User: The target is a YlxR domain-containing protein from a Deltaproteobacteria bacterium, and the binder is a nanobody.

Target sequence: MSRRHVPIRSCIVCGTKKEKEALLRITLKDGRPVLDRERRMGGRGAYLCPRRECLEGLMKRKERLSYALRRSIPSQDIESFAGGLIREWGEEGE

Starting nanobody: QVQLQESGGGLVQAGGSLRLSCAASGNISKLLYMGWYRQAPGKEREFVAAIILKDITNYADSVKGRFTISRDNAKNTVYLQMNSLKPEDTAVYYCASELTDYWGQGTQVTVSS

Modelled complex:
Amino acid sequence: MSRRHVPIRSCIVCGTKKEKEALLRITLKDGRPVLDRERRMGGRGAYLCPRRECLEGLMKRKERLSYALRRSIPSQDIESFAGGLIREWGEEGE
Amino acid sequence: QVQLQESGGGLVQAGGSLRLSCAASGNISKLLYMGWYRQAPGKEREFVAAIILKDITNYADSVKGRFTISRDNAKNTVYLQMNSLKPEDTAVYYCASELTDYWGQGTQVTVSS
Repeated sequence: MSRRHVPIRSCIVCGTKKEKEALLRITLKDGRPVLDRERRMGGRGAYLCPRRECLEGLMKRKERLSYALRRSIPSQDIESFAGGLIREWGEEGE
Repeated sequence: QVQLQESGGGLVQAGGSLRLSCAASGNISKLLYMGWYRQAPGKEREFVAAIILKDITNYADSVKGRFTISRDNAKNTVYLQMNSLKPEDTAVYYCASELTDYWGQGTQVTVSS
């Protein structure tokens, strides 16, 4: 009765398919990757598992983010973005 | 090797409130994702809410504005505050660490009209 169709997305690093609400949404703001924490930002989105392996994997496979967002993003900006997420994760665990 | 134990379920009248708890134990150094799912009789398990990293919260549309997920890291516990409950919220509620494939055994929530 109240069941709604929930869109499925693939993680850009590991390829796992999940409800998009279970994944982190990444988009561009002023040409830089940002985490869409409230899921209210427009534009194309890329999706990432909230797993340490996928956060670290993004650092290793930076081209995946550019492909998903259809925009050439400097490696430095991807490194800064992914590094920030990894640090935030570490602060929560320590 | 994470163990998840739900509590706080029960019988409540429509319009009432319940607070579910999910206590995590075992190898729990840091869980990036804690979620709540529910399964009503004859239906598939469905996503309800999740808390990701420090403070990112996501909700199913059917519970937005009524349910609030929160976390107490000192107790390794995640909460689901359920307000304005409706009969269609009746289900077994499961806590999950989705990316570690760990589930609790579930707690029954029954909302009478």

What is the site like?

Model: It mixes nonpolar and charged side chains. The target's A22, L24, L35, P50 and W89 offer hydrophobic surface, while its E21, R37, R39, R51 and acidic tail supply charge. The nanobody meets it with all three CDR loops and some framework. Numbering runs sequentially along each chain, with no antibody scheme. Every structure and every effect on binding here is predicted, not measured.

User: How does the nanobody fare with K30→R/D101→T?

Model: It ranks about level with the start, which remains the incumbent, the design to beat. In CDR1, K30 rests against target W89, whereas R30 makes a backbone hydrogen bond to it and touches target G93. The swap preserves the positive charge. Position 101 in CDR3 has no lasting contact as either residue.

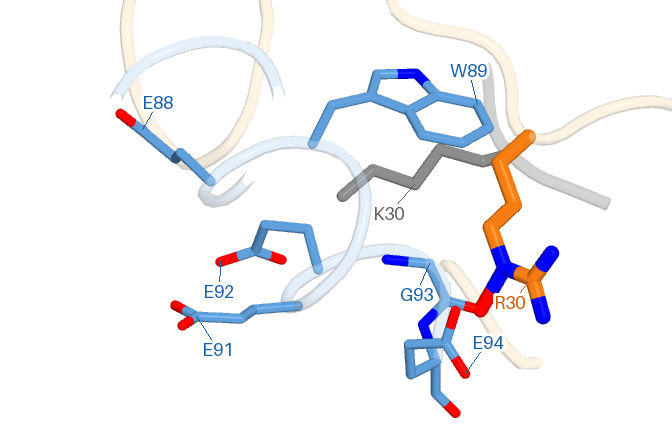
K30→R is shown with the old side chain gray, the new one orange and target residues, including W89 and G93, blue. These views use one predicted model apiece and draw its polar contacts as dashes; a bond that most other predictions lack is treated as absent in the text.

User: What about I56→R/Y59→L?

Model: That design ranks far worse, and it cannot be placed reliably on the target. In the incumbent's CDR2, I56 lies against target L35 and R37, while Y59 only grazes target E21. An arginine beside the target's R37 and R39 could be repelled, though the two swaps are not separated here.

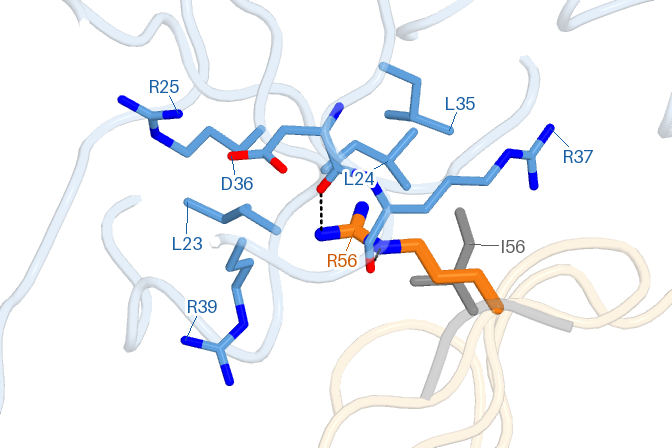
I56→R is shown with target L35, R37 and R39.

User: And K30→R/L32→I/L99→D?

Model: The combination is computed to be strongly unfavorable, with no dependable binding arrangement. In the incumbent, K30 touches target W89, L32 in CDR1 touches target P50, R51 and W89, and L99 in CDR3 covers target C49 and P50. Isoleucine branches closer to the backbone than leucine, and aspartate brings charge to a nonpolar contact, so either might disturb the fit.

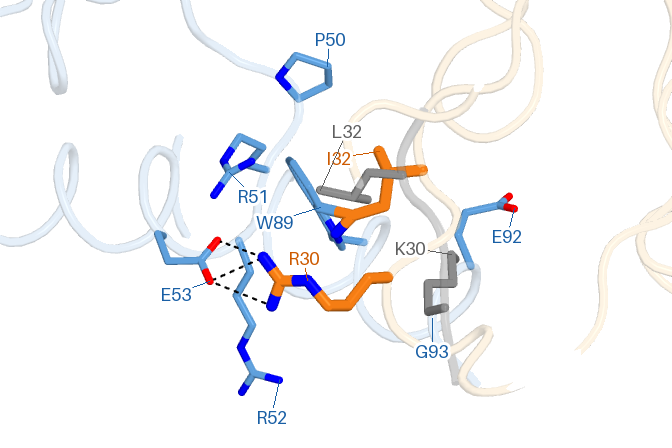
L32→I and K30→R appear with target P50, R51 and W89.

User: What does K30→R/L31→R do?

Model: It is computed to be roughly neutral, so the incumbent stays. Position 30 gives up its contact with target W89, while its CDR1 neighbor 31, previously without a steady partner, just brushes that tryptophan. This suggests that the K30 contact contributes little.

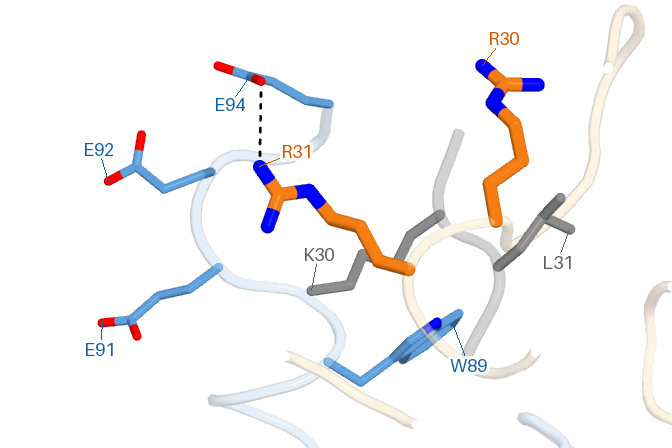
K30→R/L31→R is shown near target W89 and E92, with the old binder laid onto the new pose.

User: What happens with N58→Q alone?

Model: The design ranks worse. N58 in CDR2 sits against target E21 and R39, hydrogen bonding to the E21 backbone and to R39. Glutamine still touches the arginine but makes neither bond. Its extra methylene probably carries the amide out of position.

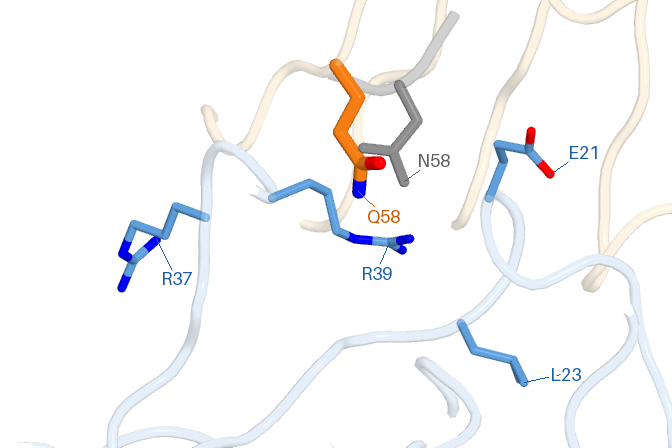
N58→Q is shown with target E21 and R39.

User: And L99→F?

Model: This swap ranks better and gives a new incumbent. Leucine touches target C49 and P50; phenylalanine keeps both and also reaches target K18, A22, L23 and R51. The larger ring seems to cover this patch more fully. Framework F47 also gains a backbone hydrogen bond to target E19. Against that, binder D61 nears the like-charged target E21, and CDR1 loses some contacts, including those of L32 with target P50 and R51.

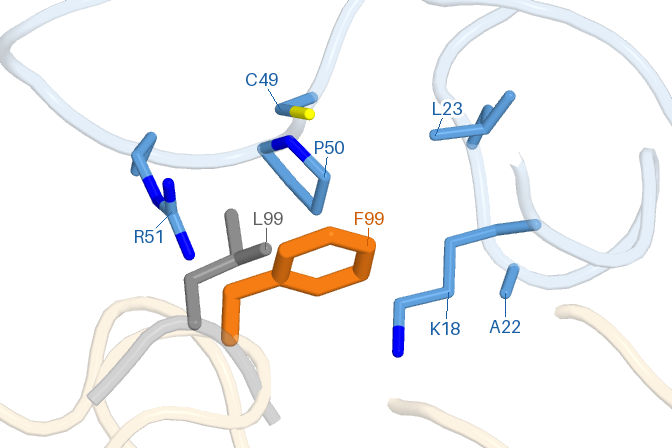
L99→F is shown among target K18, A22, L23, C49, P50 and R51.

User: How does L31→R/F99→K compare?

Model: It ranks far worse, and its placement is uncertain. L31 has no stable contact to lose, but F99 fills the patch around target C49 and P50. Trading that ring for a positive charge near target K18 and R51 may be costly in this setting, though the result belongs to the pair of swaps.

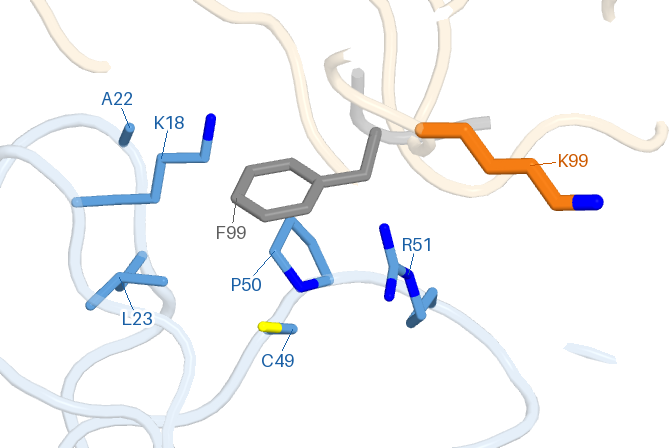
F99→K is shown with target K18, P50 and R51, with the variant laid onto the earlier design's pose.

User: What about Y33→F/T57→L/F99→K?

Model: This set is computed to be strongly favorable, and all three swaps enter the incumbent. The nanobody shifts on the target. In CDR1, Y33 touches target P50, while F33, lacking the hydroxyl, also reaches target A22. Binder L32 regains target P50 and R51 and adds target L55. Position 57 in CDR2 has no steady contact before or after, K99 lets go of the patch the ring covered, and binder D101 loses a salt bridge to target R51.

A less polar ring at 33 may let CDR1 settle in a way that makes F99 dispensable, but no swap is isolated. Evidently the fate of a design with K99 depends on what accompanies it.

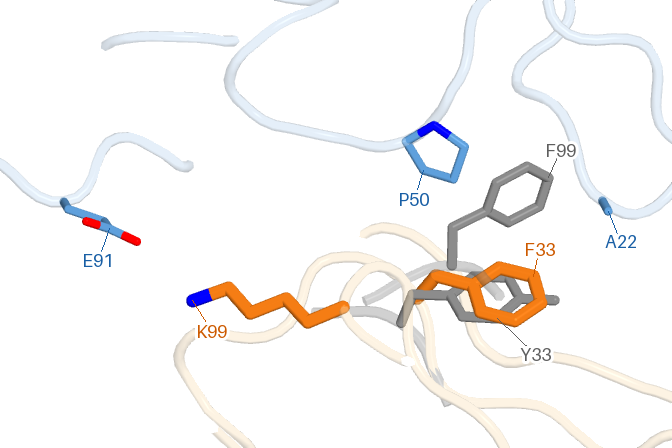
F99→K and Y33→F appear with target A22 and P50, with the old binder laid onto the new pose.

User: What does F33→W do?

Model: On its own it makes the design rank far worse. F33 lies against the target's small A22 and rigid P50, and with tryptophan no trustworthy complex emerges. The likeliest reading is that the double ring is too bulky for that space.

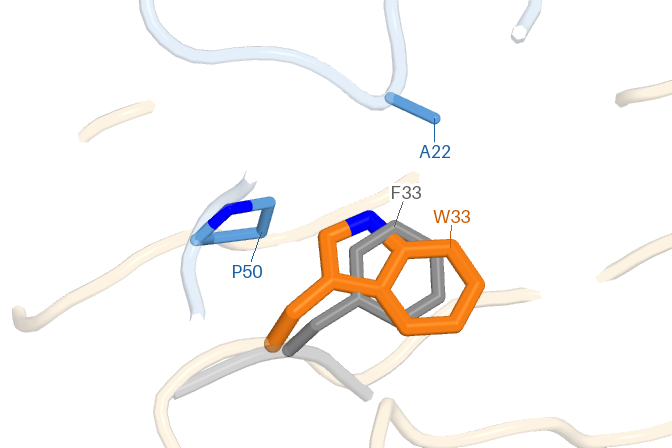
F33→W is shown with target A22 and P50.

User: And L53→Y/I56→Y?

Model: These CDR2 swaps are computed to be highly unfavorable. L53 touches target L24 and W89; Y53 leaves L24, reaches target L35, and hydrogen bonds to target E88 and the L85 backbone. I56 touches only target R37; Y56 spreads onto neighboring residues and hydrogen bonds to target R39 and the R25 and D36 backbones. The contacts look richer and do not explain the drop.

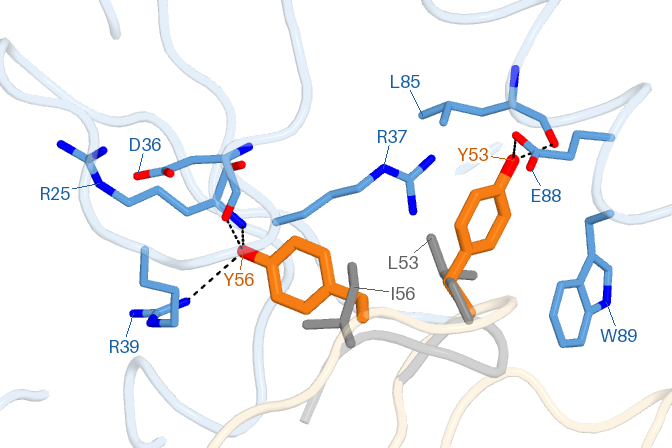
L53→Y/I56→Y is shown with target D36, R37, R39, L85, E88 and W89.

User: How does D55→N fare?

Model: It ranks worse. D55 in CDR2 forms a salt bridge with target R37, which asparagine reduces to a hydrogen bond, and binder L32 also slips off target L55. Since aspartate and asparagine are nearly the same size, the negative charge is probably what matters.

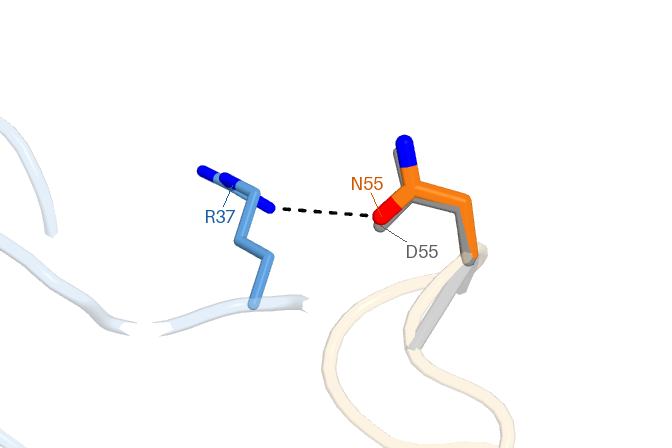
D55→N is shown with target R37.

User: What about K30→R/I56→E?

Model: The pair ranks better and is carried into the incumbent. E56 keeps isoleucine's contact with target R37 and adds salt bridges to target R37 and R39. Where K30 has no steady partner, R30 makes a backbone hydrogen bond to target R52 and touches target E94. Binder I52 and L53 gain backbone hydrogen bonds to target R37, while L32 loses target L55. Matching the arginines with an acid is a plausible source of the gain, but R30 may share the credit.

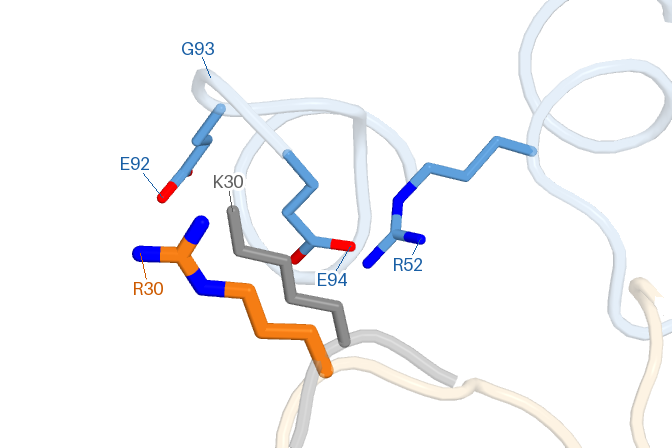
K30→R is shown with target R52 and E94.

User: And L32→V/L53→Y?

Model: That ranks far worse, with no reliable docked structure. L32 spans target P50, R51, R52 and W89, and valine may be too short to do so. L53 fits against target L24, R37 and W89, where tyrosine may be too large. Both designs containing Y53 fare badly, though each carries another swap.

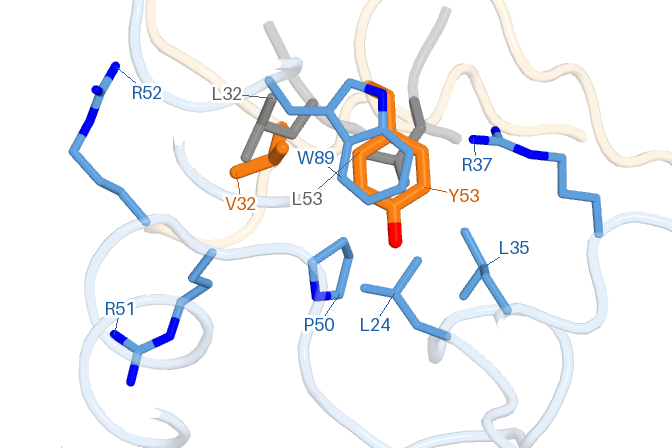
L32→V/L53→Y appears with target L24, R37, P50 and W89.

User: What comes of R30→K/L53→E/E98→V?

Model: The result is computed to be very unfavorable, and the binder's position is unresolved. The swaps alter R30 beside target R52 and E94, put a charge where L53 meets the hydrophobic target L24 and W89, and remove the CDR3 acid lying against target R51. Burying glutamate at 53 is a reasonable suspect, but any of them could contribute.

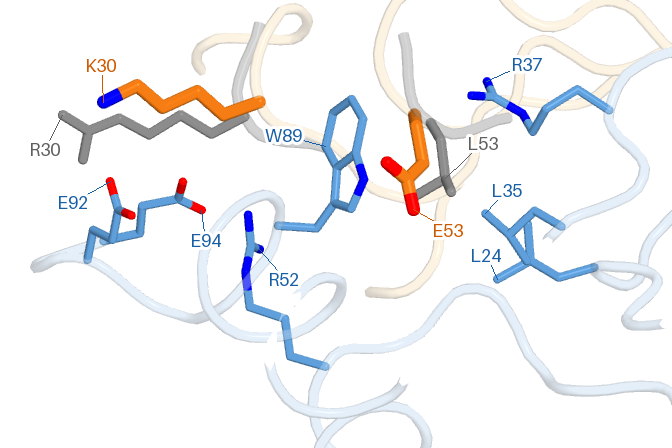
R30→K and L53→E are shown with target L24, R52, W89 and E94, with the variant laid onto the earlier design's pose.

User: What about Y59→F?

Model: It ranks about the same, and the incumbent keeps its tyrosine. Either ring only skims target E21, so the hydroxyl appears to matter little. Framework K43 comes near the like-charged target R4 without evident cost.

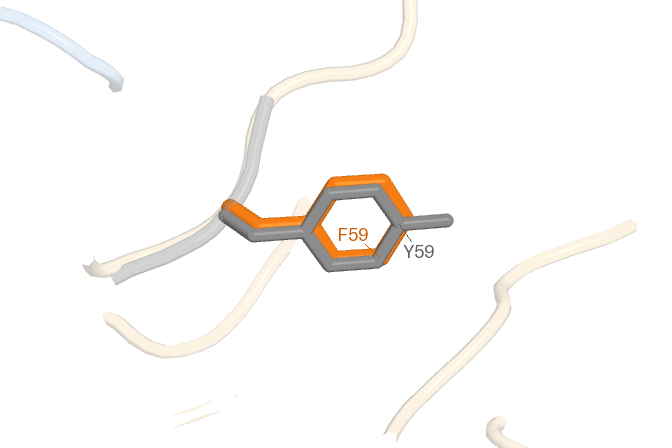
Y59→F is shown with no target residue close enough to draw.

User: And F33→L/L53→P/E56→D?

Model: This design ranks far worse and finds no convincing position on the target. Leucine removes the ring lying on target A22 and P50. Proline restricts the backbone where L53 hydrogen bonds to target R37, and aspartate shortens the acid that reaches target R37 and R39. Each could hurt, and their effects cannot be told apart.

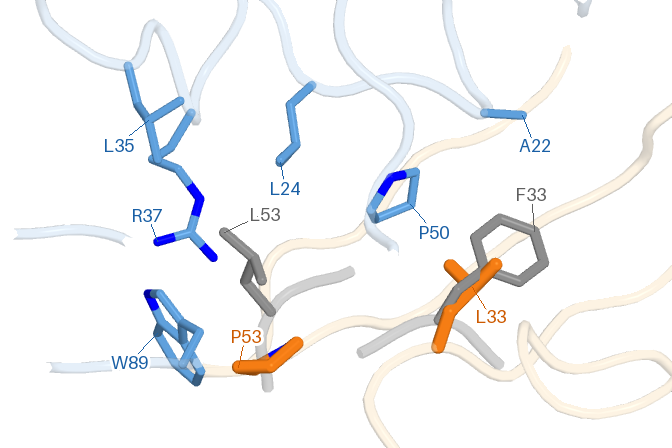
L53→P and F33→L are shown with target A22, L24, R37 and P50, with the variant laid onto the earlier design's pose.

User: Which design comes out best overall?

Model: The incumbent, which differs from the start by K30→R/Y33→F/I56→E/T57→L/L99→K. It ranks far better than the starting nanobody, and its interface is predicted with confidence.

Final sequence: QVQLQESGGGLVQAGGSLRLSCAASGNISRLLFMGWYRQAPGKEREFVAAIILKDELNYADSVKGRFTISRDNAKNTVYLQMNSLKPEDTAVYYCASEKTDYWGQGTQVTVSS

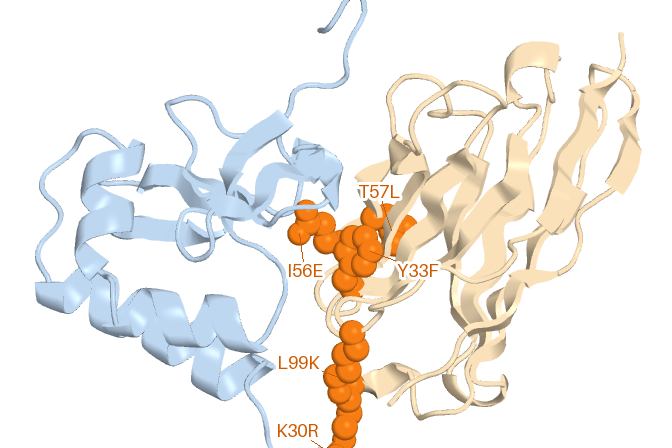
The whole final complex is shown with the target pale blue, the binder pale orange and the side chains that differ from the start as orange spheres.

User: So what does this target want from a binder?

Model: The predictions favor an interface carried mainly by CDR1 and CDR2, with well-sized hydrophobic side chains. Binder F33 lies on target A22 and P50, L32 spans target P50 and W89, and I52 and L53 cover target L24. Framework F47 adds support at target E19, E21 and A22.

They also favor acids at binder positions 55 and 56, facing target R37 and R39, with the clearest evidence for D55. At 58 they prefer asparagine, whose short amide bonds to the target's E21 backbone. Position 99 depends on context: phenylalanine improves on leucine in the starting design, yet the final lysine makes no steady contact. Binder R30 reaches the target's tail, though its separate value is unknown.

The single swaps to avoid are tryptophan at 33, asparagine at 55 and glutamine at 58. With less certainty, because the swaps come in groups, the predictions also disfavor replacing the leucines at 32 and 53, or putting arginine or tyrosine at 56.